Designing a nanobody against a leucine-rich repeat protein

The target is a leucine-rich repeat protein from Ruminococcus bicirculans, or possibly one domain of it. The site is near the end of the chain, where a short strand leads through a loop into a helical turn.

Target sequence: MNSIFLYVEKNGEITITGLKEGVSDTSIVIPETIDGMPVVEIGPKAFEFSTITDIKIGKNIKKIGEKAFYMCNKLRSVTWSHKCDVIPVGCFFG

Starting nanobody: QVQLQESGGGLVQAGGSLRLSCAASGSIEPIKFMGWYRQAPGKQREFVAISLGEIIIIAGSVKGRFTISRDNAKNTVYLQMNSLEPEDTAVYYCNVRHGGVQYWGQGTQVTVSA

Backbone model:
């Protein structure tokens, strides 16, 4: 299930760093865990220039990095978890 | 200077629907960020939905039941709330961000009875 994401582990927590090469999926679900560890961050530029149209942000996400969705020209729908009541709008410019 | 006028709250039975409106005035320029937050008694304020240009951002807990839309000619954002549950009971606040400034409505009570 986690085969489409590039990620790093930091202190038992996962940061998504992007999509694997060749991934054509346009509707993306950020998982709650990878390898039993919580996915807590979408890293800087993680989906920069992506063709995604829809993304669901997992419940454990605490931080979305700068320009994470920069130039996502087809993105129209973001489903947001309850972990953060401040939406960082700068990550969606482009 | 942006001024907000909210309407549409009230009391409704579970399963029912309400539509909230928030009209923003006082800006010549289009307002890109318009949305809704809510705060239930004893809880932290939480995000509900935002219209950000052509992007819709929505809380997972209300996806499929609530729909945000806007009328750019009127600088007005709407929240259509369907299939309401008692857990949706809260004060709903319009939030507009424009020119580096956040503006908040006074809040509209939504009460959903079992």
């Amino acid at each position: 299930m986690n085969s489409i994401f590039l990620y790093v582990e930091k202190n038992g927590e996962i940061t998504i760093t992007g999509l694997k090469e060749g991934v054509s999926d346009t509707s993306i679900v950020i998982p709650e865990t990878i390898d039993g560890m919580p996915v807590v961050e979408i890293g800087p530029k993680a989906f920069e220039f992506s063709t995604i149209t829809d993304i669901k942000i997992g419940k454990n996400i605490k931080k979305i990095g700068e320009k994470a969705f920069y130039m996502c020209n087809k993105l129209r729908s973001v489903t947001w978890s309850h972990k953060c009541d401040v939406i960082p709008v700068g990550c969606f410019f482009g | 200077q942006v001024q907000l006028q909210e309407s549409g709250g009230g009391l409704v039975q579970a399963g029912g629907s309400l539509r909230l409106s928030c009209a923003a005035s006082g800006s010549i320029e289009p307002i890109k960020f318009m949305g809704w937050y809510r705060q239930a008694p004893g809880k932290q304020r939480e995000f509900v939905a935002i219209s950000l240009g052509e992007i819709i951002i929505i809380a997972g807990s209300v996806k499929g039941r609530f729909t945000i839309s806007r009328d750019n000619a009127k600088n007005t954002v709407y929240l259509q709330m369907n299939s309401l549950e008692p857990e949706d009971t809260a004060v709903y606040y319009c939030n507009v961000r424009h020119g580096g400034v956040q503006y908040w409505g006074q809040g509209t009570q939504v009460t959903v009875s079992a």

Numbering is sequential along each chain, with no antibody scheme applied. The target's strand spans Ser77 to Trp80, and its helical turn includes Val89 and Phe92. Initially, the backbone of binder Ile56, Ile58 and Gly60 hydrogen-bonds along that strand and the preceding Arg76.

All structures and effects here are computed by a prediction model rather than measured. Each design makes substitutions in the best nanobody so far, the working design, and is compared with it.

Q: Binder Glu54 in CDR2 forms a salt bridge with target Arg76, while Ile28 and Gly53 make no steady contact. Might I28T+G53N+E54N be expected to bind more poorly?

A: No; predicted binding is similar, and the starting design stays. Asn54 only grazes Arg76, and the other new residues make no lasting contact. The salt bridge appears dispensable.

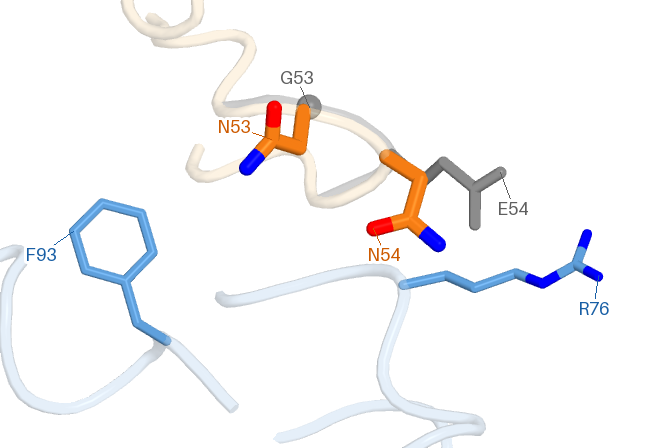
E54N and G53N near target Arg76 and Phe93, with old side chains gray, new ones orange and target residues blue. These views use one predicted model apiece and draw its polar contacts as dashes; only those that persist from model to model count as bonds in the text.

Q: Binder Leu52 packs against target Phe92, and Ile55 brushes target Leu75, Arg76, Val78 and Phe92. What's the binding verdict on L52I+I55W?

A: Unfavorable: much weaker predicted binding, so both are dropped. The model cannot place this variant reliably. Tryptophan's bulk or isoleucine's branching near the backbone could be responsible.

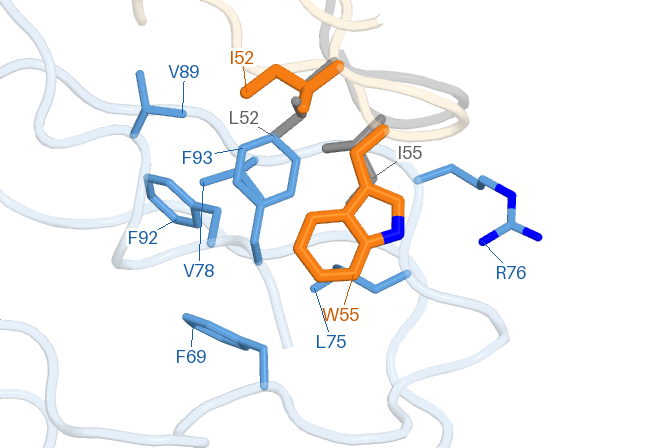
I55W and L52I near target Leu75, Arg76, Val78, Phe92 and Phe93.

Q: Binder Phe33 in CDR1 rests on target Val89, and Ile55 lies loosely beside target Leu75 and Phe92. Tighter or looser binding after F33W+I55L?

A: Neither, really, in the prediction, and neither is kept. Leu55 packs against target Leu75, Arg76, Ser77 and Phe92, while Trp33 moves to target Ile87. Binder Tyr37 gains contact with target Asp85, but Glu54 stops packing on Arg76. Gains and losses may cancel.

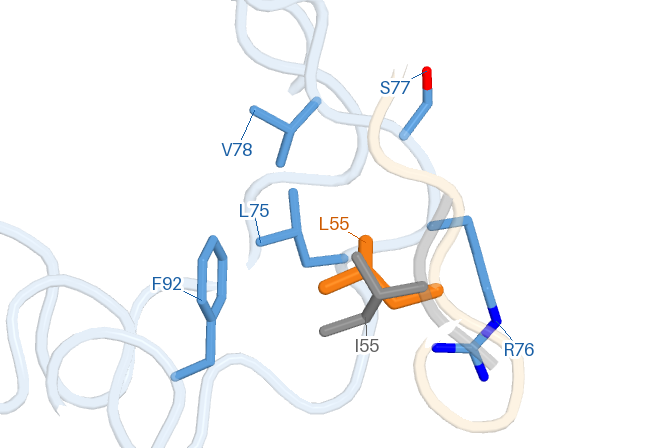
I55L beside target Leu75, Arg76, Ser77, Val78 and Phe92.

Q: Binder Glu54 pairs with target Arg76, Ile56 bonds through its backbone to target Arg76 and Val78, and Arg97 in CDR3 grazes target Ile87. Does E54G+I56V+R97I weaken or strengthen binding?

A: It weakens predicted binding and is set aside. No dependable pose emerges. Glycine might loosen CDR2 next to the paired strand, but the substitutions cannot be separated.

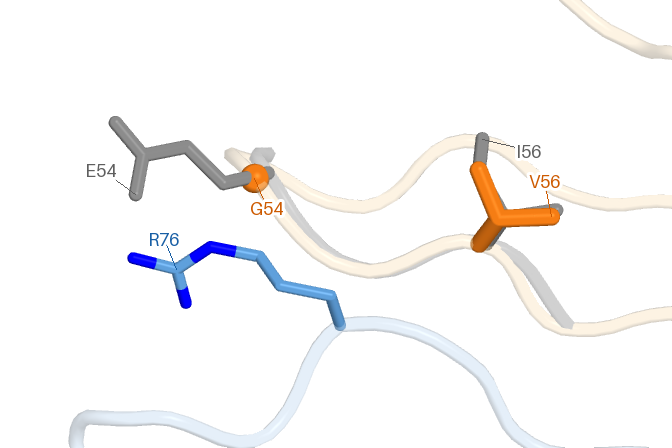
I56V and E54G near target Arg76.

Q: Binder Ala59 in CDR2 makes only glancing contact with target Trp80. Might A59Y be expected to bind more poorly?

A: No; it should bind better, and it becomes the working design. Tyr59 packs against His82 and Lys83 in the target's loop. Its ring probably covers surface that alanine's methyl group cannot reach.

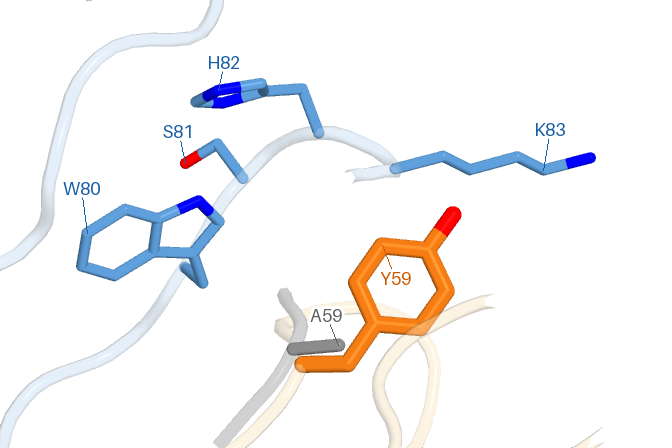
A59Y beside target Trp80, Ser81, His82 and Lys83.

Q: Binder Phe33 contacts target Val89, and Ile55 now rests against target Leu75 and Phe92. What's the binding verdict on F33L+I55L?

A: Favorable: stronger predicted binding, and both carry forward. Leu33 keeps the Val89 contact, though binder Leu52 loses its own. Leu55 adds target Arg76 and Ser77, perhaps because branching farther from the backbone fits better. Yet I55L brought no gain alongside F33W, so it cannot take sole credit.

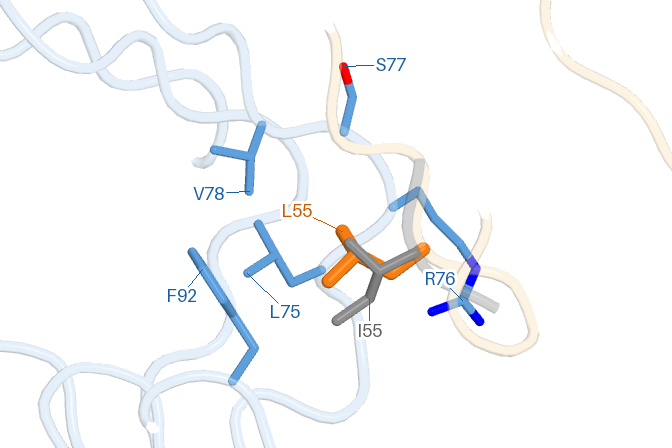
I55L among target Leu75, Arg76, Ser77, Val78 and Phe92.

Q: Binder Leu52 now packs against target Phe93. Tighter or looser binding after L52R?

A: Looser, the model predicts, so leucine stays. Arg52 still reaches Phe93, and a like-charge approach between binder Lys43 and target Lys83 disappears. The contacts do not explain the loss, though holding a charge against this hydrophobic patch may be costly.

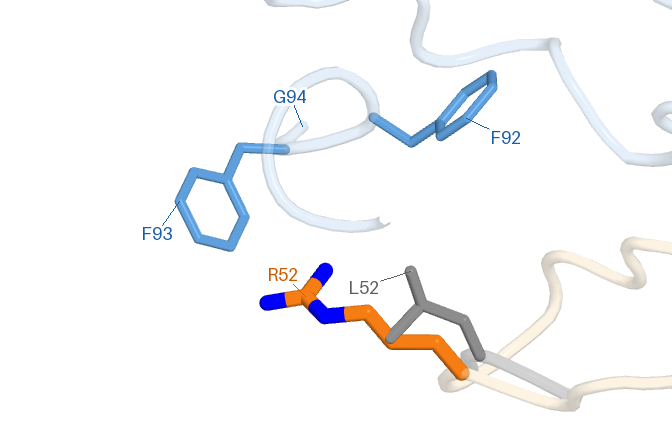
L52R near target Phe92, Phe93 and Gly94.

Q: Binder Ile50 packs against target Ile87, and Ile56 pairs with the target's backbone. Does I50S+I56A weaken or strengthen binding?

A: It weakens computed binding and is discarded. Ala56 keeps the backbone bonds, but Ser50 has no steady partner, and binder Phe47 loses its backbone bond to target Cys84. New contacts from binder Tyr37 and Leu52 apparently fail to compensate. Smaller side chains plausibly cost hydrophobic packing or strand stability.

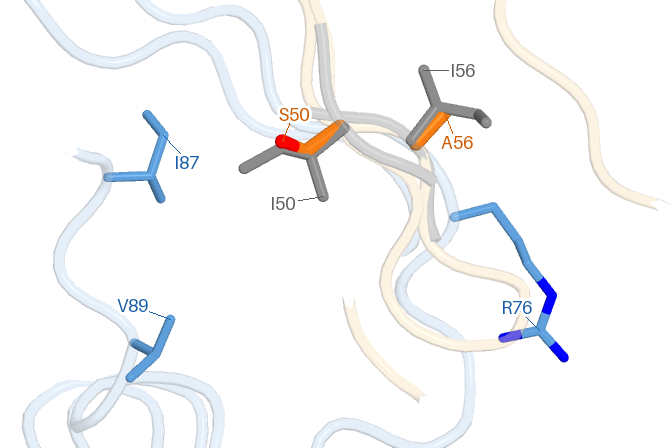
I56A and I50S near target Arg76, Ile87 and Val89.

Q: Binder Lys32 in CDR1 has no lasting contact with the target. Might K32E be expected to bind more poorly?

A: No; predicted binding is similar, and it is not adopted. Glu32 also stays clear, which probably explains why reversing the charge matters little. Elsewhere, binder Arg97 meets target Phe93, and binder Ile57 leaves target Ile87.

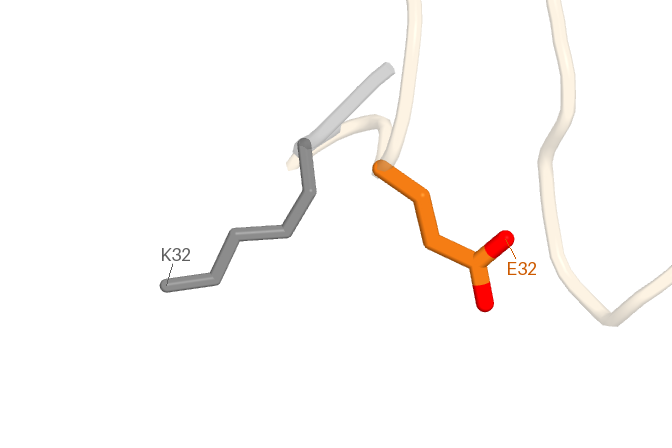
K32E, with no target residue close enough to be drawn.

Q: Binder Leu52 touches target Phe93, and Ile58 bonds through its backbone to target Val78 and Trp80. What's the binding verdict on L52F+I58L?

A: Unfavorable: much weaker predicted binding, and both are rejected. The same contacts persist, leaving the drop unexplained. Phenylalanine might crowd the site, or leucine might support the strand less well than isoleucine.

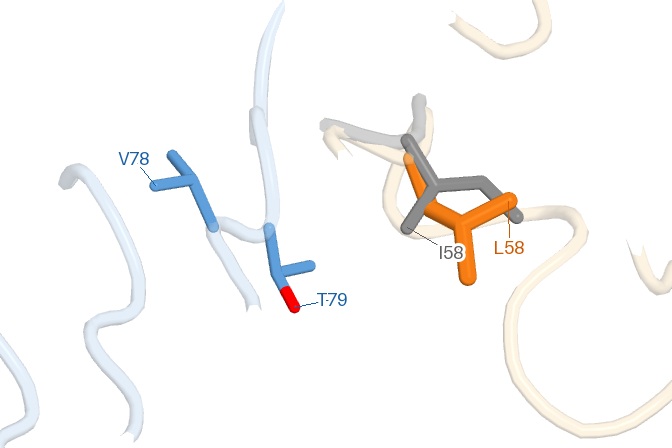
I58L near target Val78 and Thr79.

Q: Binder Leu55 nestles against target Leu75, Arg76, Ser77 and Phe92. Tighter or looser binding after L55Y?

A: Much looser in the model, so Leu55 stays. Tyr55 holds Leu75 and Phe92 but loses Arg76 and Ser77, while binder Ile56 and Ile58 pick up packing along the target's strand. The large, rigid ring seems a poor fit for this spot.

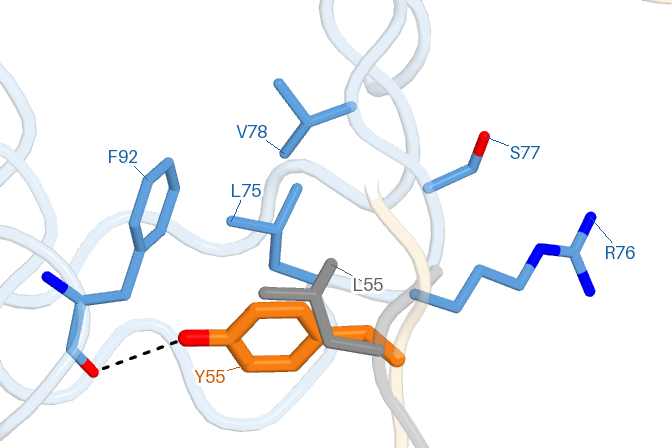
L55Y beside target Leu75, Arg76, Ser77, Val78 and Phe92.

Q: Binder Ile50 touches target Ile87, Glu54 pairs with target Arg76, and Tyr59 covers target His82 and Lys83. Does I50Y+E54D+Y59S weaken or strengthen binding?

A: It weakens predicted binding, and none is kept. Tyr50 shifts to target Val89, the shorter Asp54 hardly reaches Arg76, and Ser59 only skims target Thr79 and Trp80. Losing the helpful Tyr59 ring likely contributes, though this design cannot isolate it.

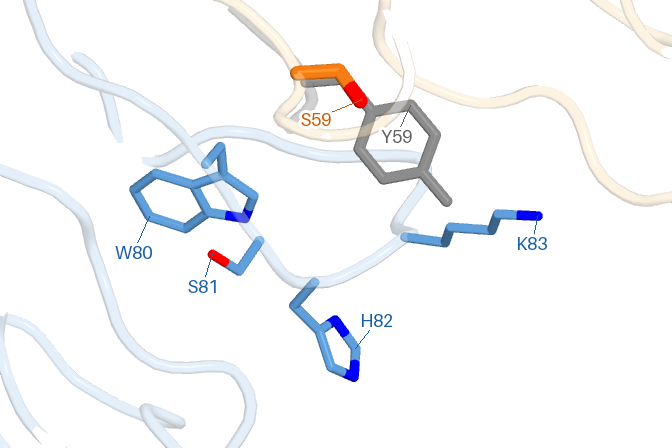
Y59S near target Trp80, Ser81, His82 and Lys83.

Q: Binder Leu55 lies between target Leu75 and Phe92, also touching Arg76 and Ser77. Might L55E be expected to bind more poorly?

A: Yes, far poorer binding is expected, and leucine remains. The model finds no convincing arrangement. Despite the nearby arginine, a carboxylate would probably shed water among hydrophobic neighbors with little in return.

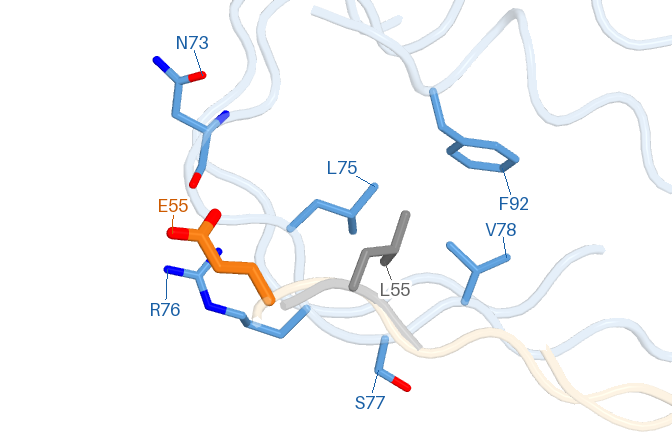
L55E laid onto the earlier design's pose, near target Leu75, Arg76, Ser77, Val78 and Phe92.

Q: Binder Glu54 makes its salt bridge to target Arg76, while Lys32 and Gln102 have no steady partners. What's the binding verdict on K32E+E54Q+Q102E?

A: Favorable: stronger predicted binding, and all three join the working design. Gln54 hydrogen-bonds to Arg76 and packs against it, Glu32 touches target Phe93, and Glu102 stays clear. Binder Ile57 loses contact with target Ile87. Glutamine keeps glutamate's reach without its charge, which may help. K32E alone changed little, but the credit remains unresolved.

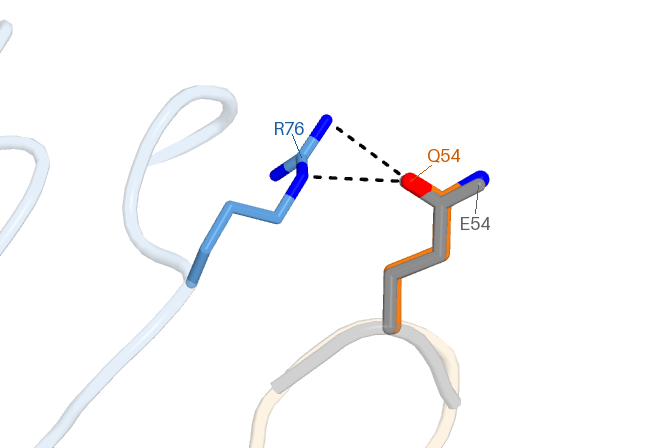
E54Q beside target Arg76.

Q: Binder His98 in CDR3 makes no steady contact with the target. Tighter or looser binding after H98L?

A: Neither, really, by prediction, so the working design stands. Leu98 also stays off the target, so its hydrophobic side chain presumably has nothing there to cover.

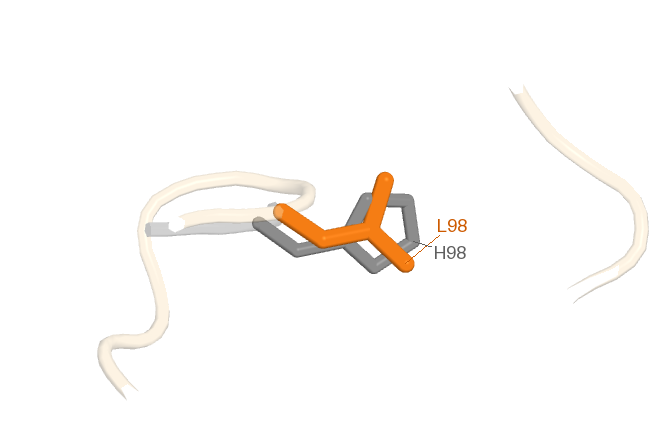
H98L, with no target residue near enough to be shown.

Q: Binder Leu33 rests on target Val89, while His98 and Val101 make no lasting contact. Does L33Y+H98L+V101R weaken or strengthen binding?

A: It strengthens predicted binding, and all three are kept. Tyr33 spans target Val89 and Phe93, while Leu98 and Arg101 stay clear. Binder Ile50 moves from target Ile87 to Val89, Leu52 regains target Phe92, and binder Lys43 and Glu46 leave target Lys83. Broader packing on the helical turn is a plausible cause, though V101R could contribute indirectly.

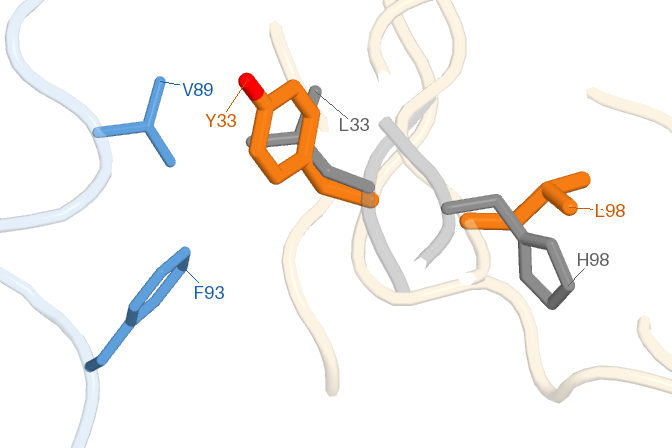
L33Y and H98L, with target Val89 and Phe93.

Q: Binder Tyr33 covers target Val89 and Phe93, Leu55 contacts target Leu75 through Val78 and Phe92, and Ile56 pairs with the target's backbone. Might Y33L+L55V+I56F be expected to bind more poorly?

A: Yes, much poorer binding is expected, and all three are dropped. Leu33 loses Phe93, Val55 reaches only Leu75, and Phe56 keeps the backbone bonds. Binder Tyr37 and Arg45 also lose hydrogen bonds to the target's loop. Thinner packing at positions 33 and 55 is a likely contributor.

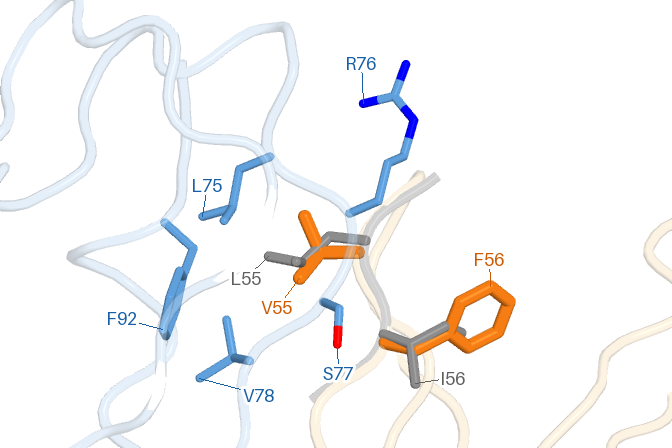
L55V and I56F near target Leu75, Arg76, Ser77, Val78 and Phe92.

The best design overall carries K32E+F33Y+E54Q+I55L+A59Y+H98L+V101R+Q102E. It is predicted to bind far better than the start, with a confidently modelled interface.

Final nanobody: QVQLQESGGGLVQAGGSLRLSCAASGSIEPIEYMGWYRQAPGKQREFVAISLGQLIIIYGSVKGRFTISRDNAKNTVYLQMNSLEPEDTAVYYCNVRLGGREYWGQGTQVTVSA

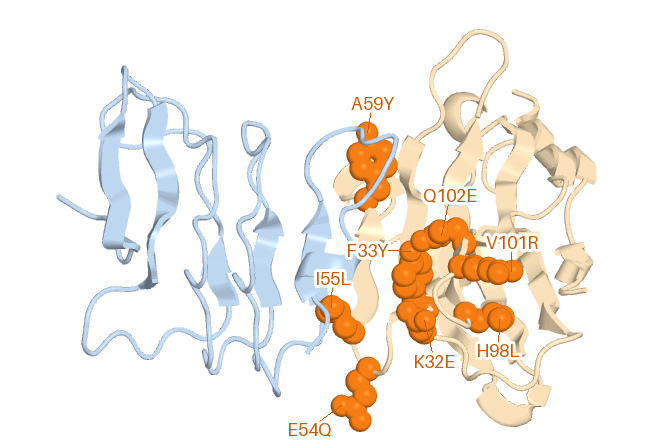
The final complex, with the target pale blue, the binder pale orange and side chains that differ from the start as orange spheres.

For this target, the predictions favor a binder that pairs with its strand and packs hydrophobic side chains nearby. Binder Ile56, Ile58 and Gly60 supply backbone bonds to target Arg76, Val78 and Trp80, while binder Ile57 packs against target Val78 and Phe92. In the framework, Tyr37, Gln44, Arg45 and Phe47 hold the target's loop from Cys84 to Ile87, and Lys63 bonds to target Thr79.

The clearest preferences are for a medium-sized aliphatic residue, ideally leucine, at binder position 55 and for tyrosine at 59, against target His82 and Lys83. Binder Leu52 suits target Phe92 and Phe93. Combined substitutions give less certain support to Tyr33 and Ile50 over target Val89, and to a long polar side chain such as Gln54 beside target Arg76.

The predictions argue against tyrosine or glutamate at binder position 55 and arginine at 52. More tentatively, they discourage tryptophan or valine at 55, a small residue at 50 or 59, and replacing the isoleucines at 56 and 58.